A helical minibinder against a DUF1540 protein

The target was a DUF1540 domain-containing protein from Eubacteriales, or possibly one domain of it: MPNLSCSVYNCTHNDSKLCNRHTIDVSGGATKENTCCSSFIESSGTSNCSGSGSPETNIACKAHDCTYNEDCSCHADHVDVCSCGSACNCYETECHTYSKR

The starting binder had 93 residues: GRYRRALERILRLLQRAARRVPYVREVIRLVRRAMRARSADQMFVRLLRAHKRLHRLDEEAKRAGQMSAADIRRHRRIRQRMARVLHRIEAAQ

Predicted complex (target, then binder):
């Protein structure tokens, strides 16, 4: 399972750069810019964080042309999910670790 | 096609925004390329590119203090409309 670092600070699942989901979905492909975290949910500003203690996160990935994708699953040691700022939808996030085969 | 009306509305909103914020003209070109797509997959990739480009330009302009609060809200609404079209295309596949 990859170690996930997520800098999308306004996602409801983000807790100190960790994701509180056990599994996230990454979609897109062809280029790094065209990838996104389909699990993103914009925070309403209220946090009732249940907290995950682990950076290990399953990543189901539809970017089949990524060098780390094997059988729709990510096998990178470390994955970075990011945005260029505040995201208002999942298409404003990106898998920065994506690498085309 | 089935997304034409929604994309035309997005174009009209972008054209209005471009009168105040010149960089929006690049995004208009990208949306027009998405409208000329020959497949749903091609339309999705092109529209996603347009959306991500607008988001990056908006965030850069916000950090530079170059956008009024009204412009920020207007551009956010446009990006949300683009995201709804992206979701519709993705859901149909």

The site consisted mostly of target loops. One stretch presented E33 and N34, next to the strand residue T35. Another ran from S83 to E94 and included C84, C88, the aromatic Y91 and the acidic E92, while E42 added further negative charge. The binder met this surface with helices 3 and 4. All structures and effects on binding described here came from computational prediction, and none was measured. Each candidate carried one mutation in the binder and was compared with the reference, meaning the best design up to that point.

The first candidate, H to R at position 87 in helix 4, scored level with the starting design. Both residues made a backbone hydrogen bond with target Y91, and arginine also lay against that tyrosine. The extra contact brought no evident benefit, and histidine was kept.

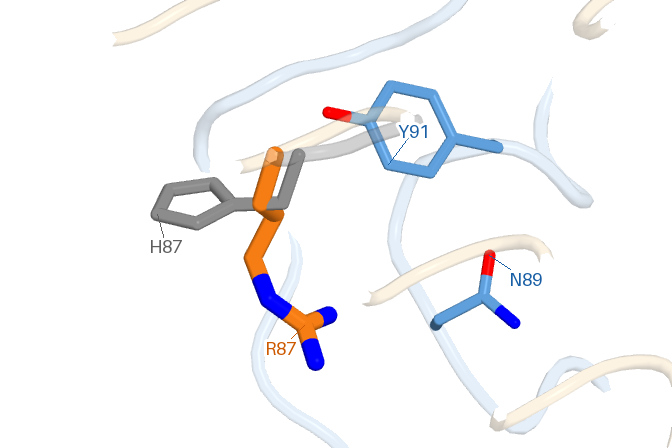
H to R at binder position 87 beside target N89 and Y91, with the old side chain in gray, the new one in orange and target residues in blue. Here and below, any dashes link polar atoms that lie close in one sampled model; the text follows the consensus of the predictions, so the two can differ.

E to A at position 60 in helix 3 was predicted to be harmless. Neither residue had a lasting contact with the target, which probably explains why removing the charge mattered so little. The reference stood.

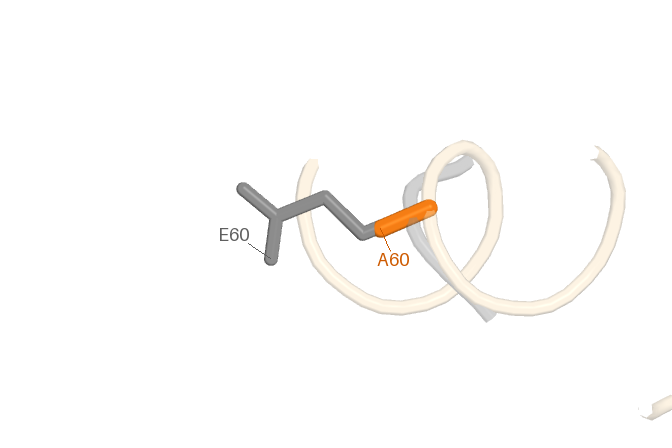
E to A at binder position 60, with no target residue near enough to be drawn.

With S to D at position 68, predicted binding was again unchanged. This position lay in a binder loop and did not engage the target before or after the mutation. The aspartate was not carried forward.

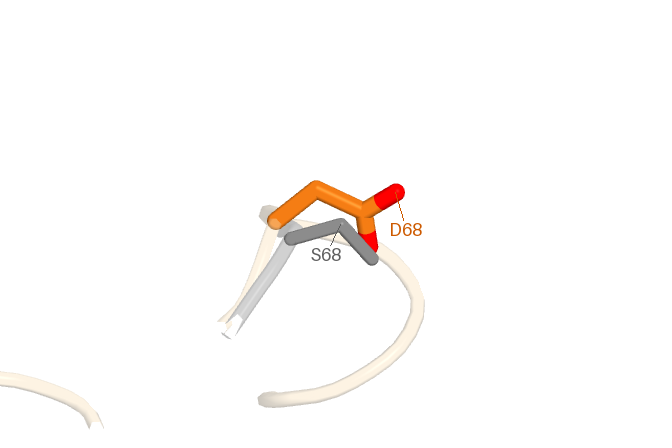
S to D at binder position 68, with no target residue within drawing range.

H to Y at position 55 in helix 3 was computed to be neutral. Histidine rested against target C84 and E92 and formed hydrogen bonds to E92 and the S86 backbone. Tyrosine gave up the bond to E92 but added one to the target's G85 backbone and leaned on S86, while binder E59 lost its contact with G85. The gains and losses may have cancelled, and the reference stayed in place.

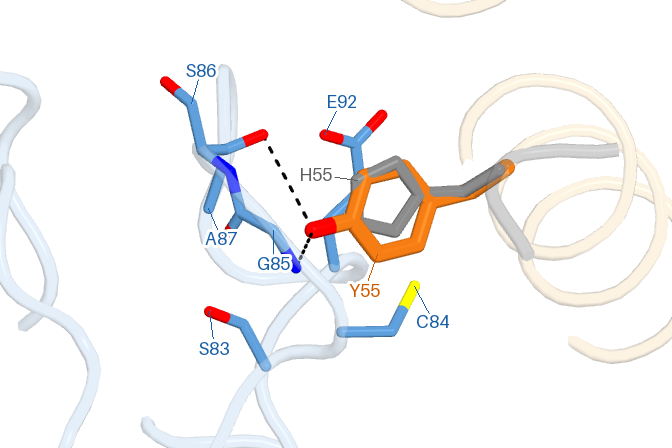
H to Y at binder position 55, with target S83 through A87 and E92.

A candidate with K to F at position 52 in helix 3 scored neither above nor below the reference and was set aside. Lysine donated hydrogen bonds to the target backbone at E33, T35 and T93, whereas phenylalanine, which has no side-chain donor, kept only the packing against E33. The contacts did not explain why this loss was tolerated.

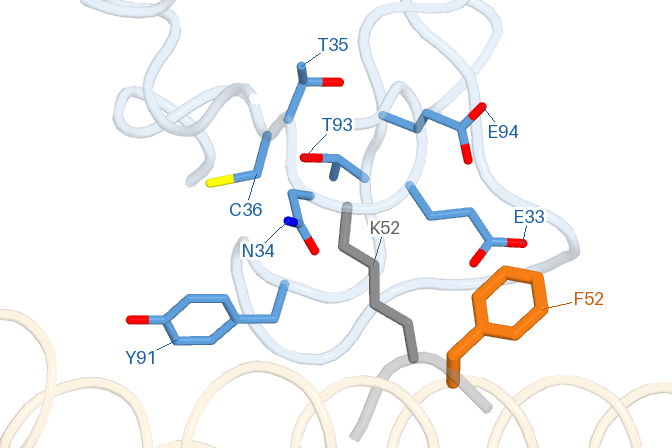
K to F at binder position 52, with target residues including E33, T35, T93 and E94.

R to Q at position 49 in helix 3 left predicted binding about where it was. Both side chains merely grazed target N34, so the positive charge appeared to contribute little in this setting. Arginine was retained.

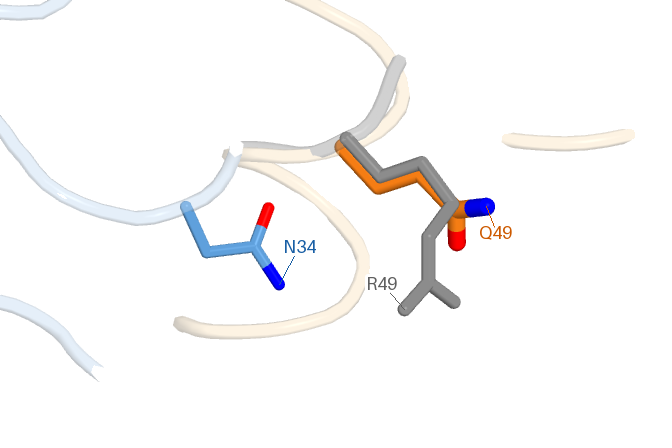
R to Q at binder position 49, beside target N34.

F to H at position 44 in helix 3 was predicted to be helpful, and this candidate became the reference. Phenylalanine had pressed against target Y91. Histidine only brushed it, while binder E90, already hydrogen-bonded to the tyrosine, now packed against it too. A smaller, more polar ring may have suited this position and allowed Y91 to settle against helix 4.

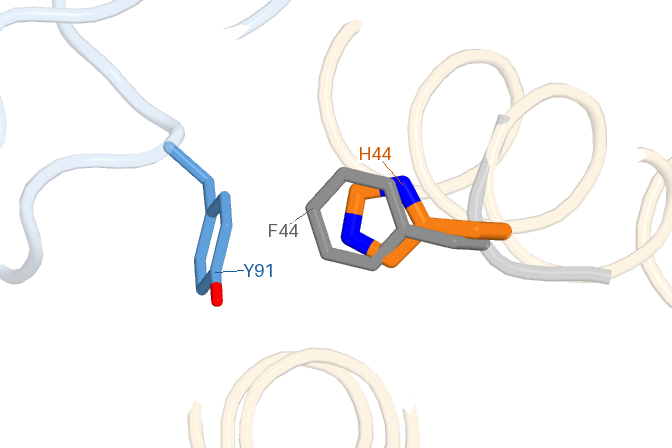
F to H at binder position 44, beside target Y91.

H to S at position 51 in helix 3 scored on a par with the new reference and was not adopted. Histidine lay against target Y91 and E92 and made hydrogen bonds to N89 and E92, while the short serine scarcely reached E92. Binder K52 lost a hydrogen bond to the target's Y91 backbone and binder H55 lost its bond to E92, although binder R79 gained contact with target C88. Despite its many contacts, the histidine seemed dispensable.

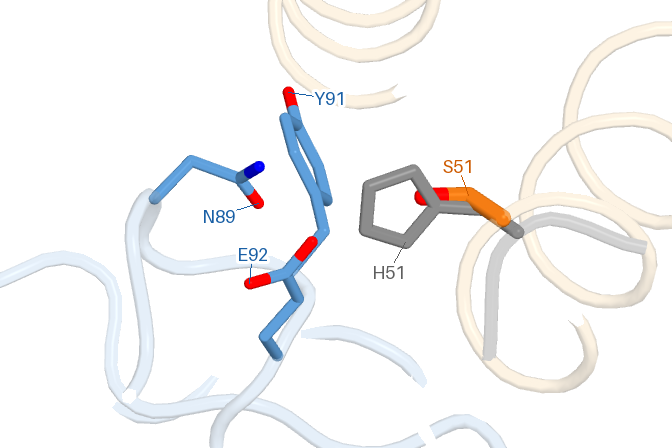
H to S at binder position 51, with target N89, Y91 and E92.

For L to T at position 48 in helix 3, predicted binding was stronger. Leucine had touched both N34 and Y91 of the target. Threonine let go of Y91 but stayed against N34 and formed a hydrogen bond with it, which a hydrocarbon side chain cannot do. Its binder neighbors also gained contacts: H44 bonded to target N34, V45 packed against that same residue, and R49 lay against target E33.

In exchange, binder K52 lost its packing with target E33, and both K52 and binder H87 gave up a hydrogen bond to target Y91. The smaller polar residue plausibly let this part of helix 3 fit the asparagine and its loop more closely. The candidate became the reference, carrying both H44 and T48.

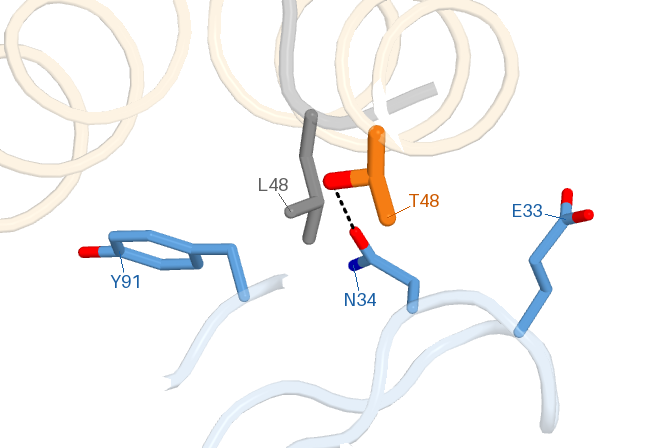
L to T at binder position 48, with target E33, N34 and Y91.

H to Q at position 44 was predicted to be harmless. Glutamine made only glancing contact with target N34, where histidine had formed a hydrogen bond, and binder E90 no longer packed against target Y91. Neither interaction therefore seemed essential once T48 was present. Being polar may have mattered more here than being histidine, although H44 was kept.

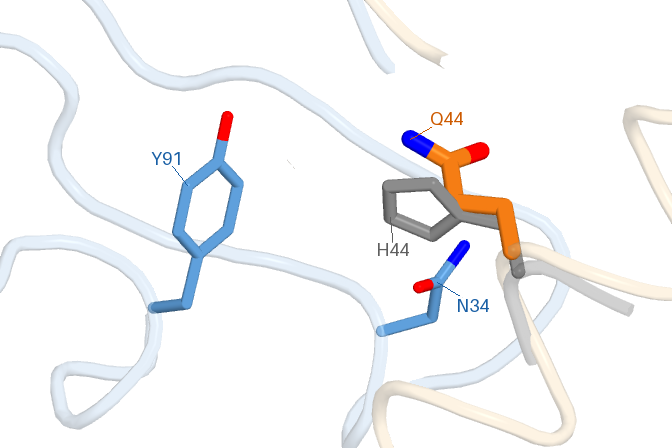
H to Q at binder position 44, with target N34 and Y91.

E to A at position 59 in helix 3 scored below the reference and was dropped. Glutamate had extended along target C84 and G85 and formed a hydrogen bond to the S86 backbone, but alanine reached only C84. Binder K52 also shifted its packing from target E92 to E33. A carboxylate can accept a hydrogen bond from a backbone amide, so this acidic residue probably helped hold the loop even though the site was itself acidic.

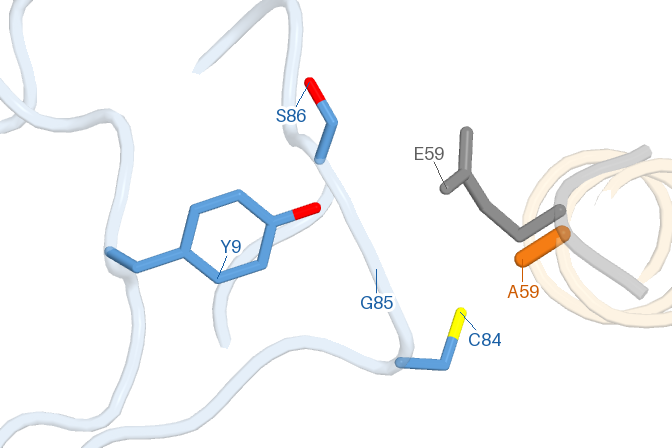
E to A at binder position 59, with target Y9, C84, G85 and S86.

The computed effect of H to L at position 51 was negligible. Leucine preserved the packing against target Y91 and E92 without the hydrogen bond to E92, and binder H87 regained a bond to Y91. As with serine, the polar interactions of histidine appeared unnecessary. The reference did not change.

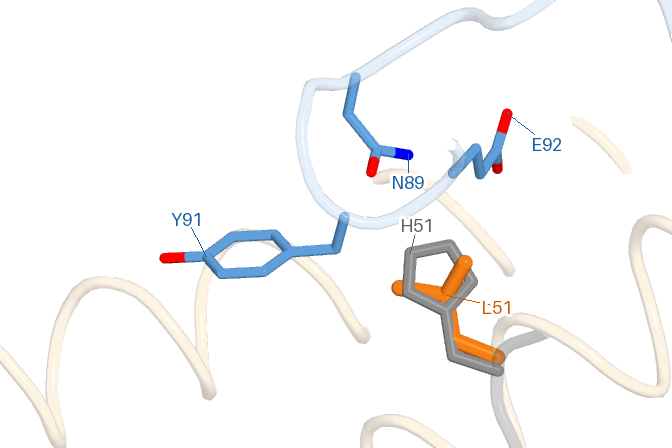
H to L at binder position 51, with target N89, Y91 and E92.

A to M at position 83 in helix 4 was computed to be strongly unfavorable. Methionine touched the same target residues as alanine, N89 and Y91, but contacts changed along helix 3. Binder H44 lost its hydrogen bond to target N34, binder R49 lost its packing against target E33, and binder K52 moved from target E92 to E33 and Y91. The likely inference was that alanine allowed a close approach, and that a longer side chain disturbed the seating of both helices. Alanine was retained.

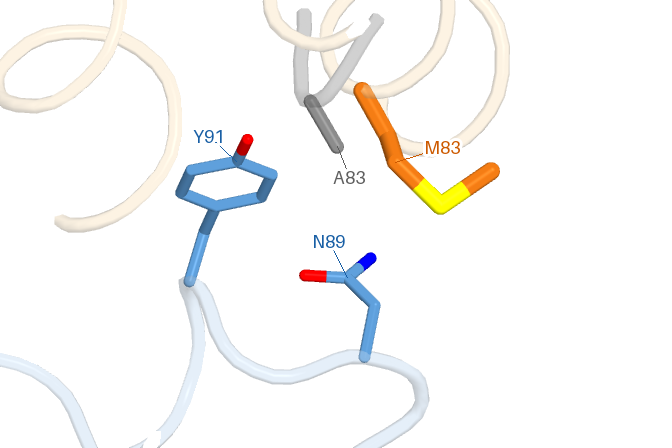
A to M at binder position 83, with target N89 and Y91.

A candidate bearing E to D at position 90 in helix 4 scored about even with the reference and did not replace it. The shorter aspartate kept the hydrogen bond to target Y91 but no longer lay against it. A carboxylate within reach of the tyrosine appeared to be sufficient.

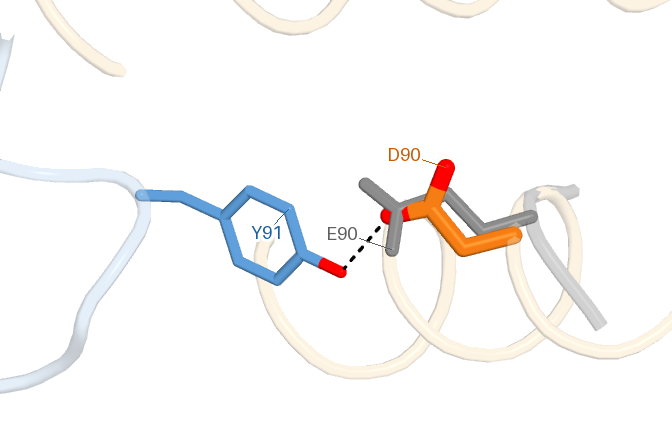
E to D at binder position 90, beside target Y91.

H to Y at position 55, now made alongside H44 and T48, was predicted to be very harmful and was rejected. Tyrosine again lacked histidine's hydrogen bond to target E92, though it bonded to the target backbone at C84, G85 and S86, and binder R56 gained a salt bridge with target E94. Farther along the helix, binder V45 and R49 lost their packing against target N34 and E33, respectively, and binder K52 traded target E92 for E33 and Y91.

The same mutation had been neutral in the starting design, before the V45 and R49 packing arrived with T48. The larger ring may therefore have been acceptable in the original arrangement but incompatible with the closer fit at N34. Tolerance in one reference did not guarantee tolerance in another.

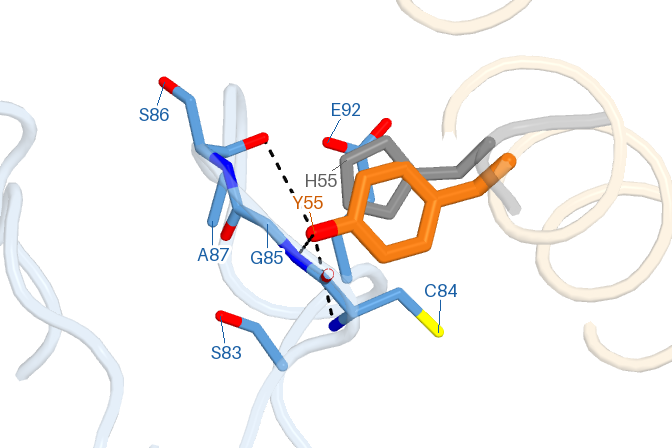
H to Y at binder position 55, shown with target S83, C84, G85, S86, A87 and E92.

With H to A at position 51, predicted binding held steady, and the reference remained. Alanine had no persistent contact with the target, and binder H55 lost its hydrogen bond to target E92. New contacts of binder H44 with target Y91 and binder R79 with target C88 may have compensated. The result also suggested that loss of the E92 bond alone could not account for the penalty of tyrosine at position 55.

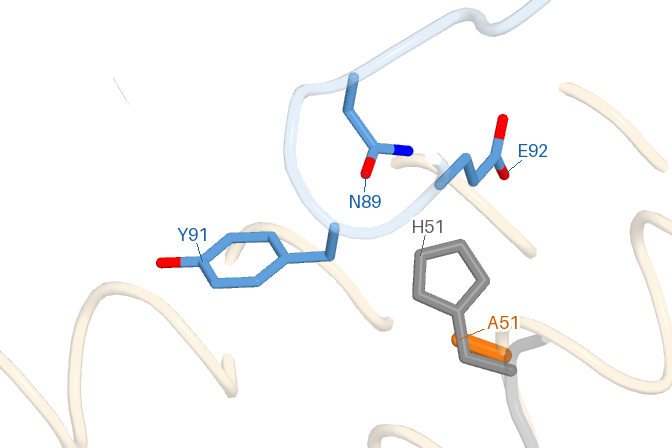
H to A at binder position 51, with target N89, Y91 and E92.

R to W at position 76 in helix 4 scored far below the reference and was discarded. Arginine had formed a salt bridge with target E42 while lying against C88, and tryptophan kept only the C88 contact. Binder K52 and R79 both lost their packing against target E92, and binder E59 lost its bond to the target's S86 backbone. Added contacts with target E33 and Y91 did not make up the difference. The missing charge was a likely cause, though its effect could not be separated from that of the bulky ring.

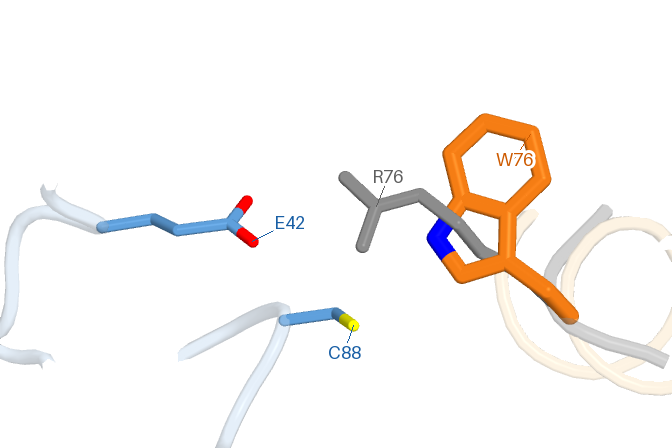
R to W at binder position 76, with target E42 and C88.

L to F at position 86 in helix 4 was computed to be neither favorable nor unfavorable. Either side chain rested against target Y91. Binder T48 gained contact with target E33, and binder H87 exchanged its backbone hydrogen bond to Y91 for another bond to that residue. Both hydrophobic shapes seemed to serve, and leucine was kept.

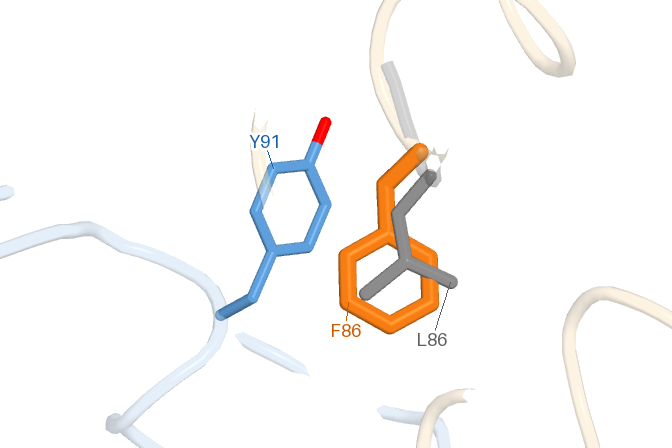
L to F at binder position 86, beside target Y91.

The best design overall carried F to H at position 44 and L to T at position 48. It scored far above the starting design, and its interface was predicted with confidence. Its sequence was: GRYRRALERILRLLQRAARRVPYVREVIRLVRRAMRARSADQMHVRLTRAHKRLHRLDEEAKRAGQMSAADIRRHRRIRQRMARVLHRIEAAQ

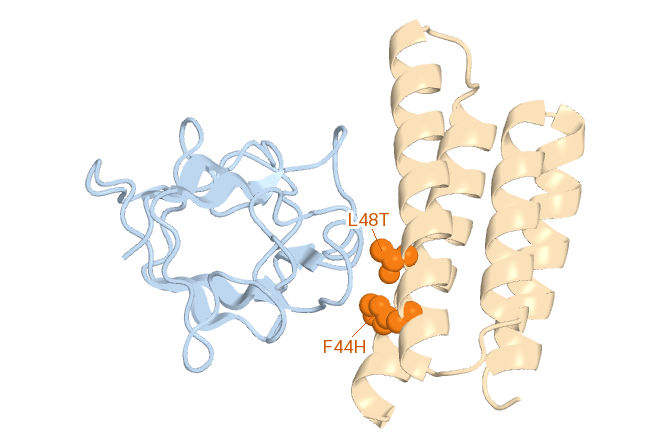
The whole final complex, with the target in pale blue, the binder in pale orange and the mutated side chains H44 and T48 as orange spheres.

The predictions favored a binder with modestly sized polar side chains facing target N34: threonine at position 48, and histidine or glutamine at 44. Along the target loop from C84 to S86, they favored histidine at 55 and a glutamate at 59 able to reach the backbone. On helix 4 they favored arginine at 76, paired with target E42, and a small residue, alanine, at 83. Target Y91 was served about equally by leucine or phenylalanine at 86, histidine or arginine at 87, and either acidic residue at 90. Position 51 was permissive despite its contacts, while substitutions at 49, 52, 60 and 68 were tolerated but tested only in the starting design.

The changes to avoid, by these predictions, were trimming position 59 to alanine, replacing the arginine at 76 with a large neutral ring, and adding bulk at 83 or, with H44 and T48 in place, at 55. The favored interface kept helix 3 against target E33 and N34 while preserving both the hold on the C84 to S86 loop and the salt bridge to E42.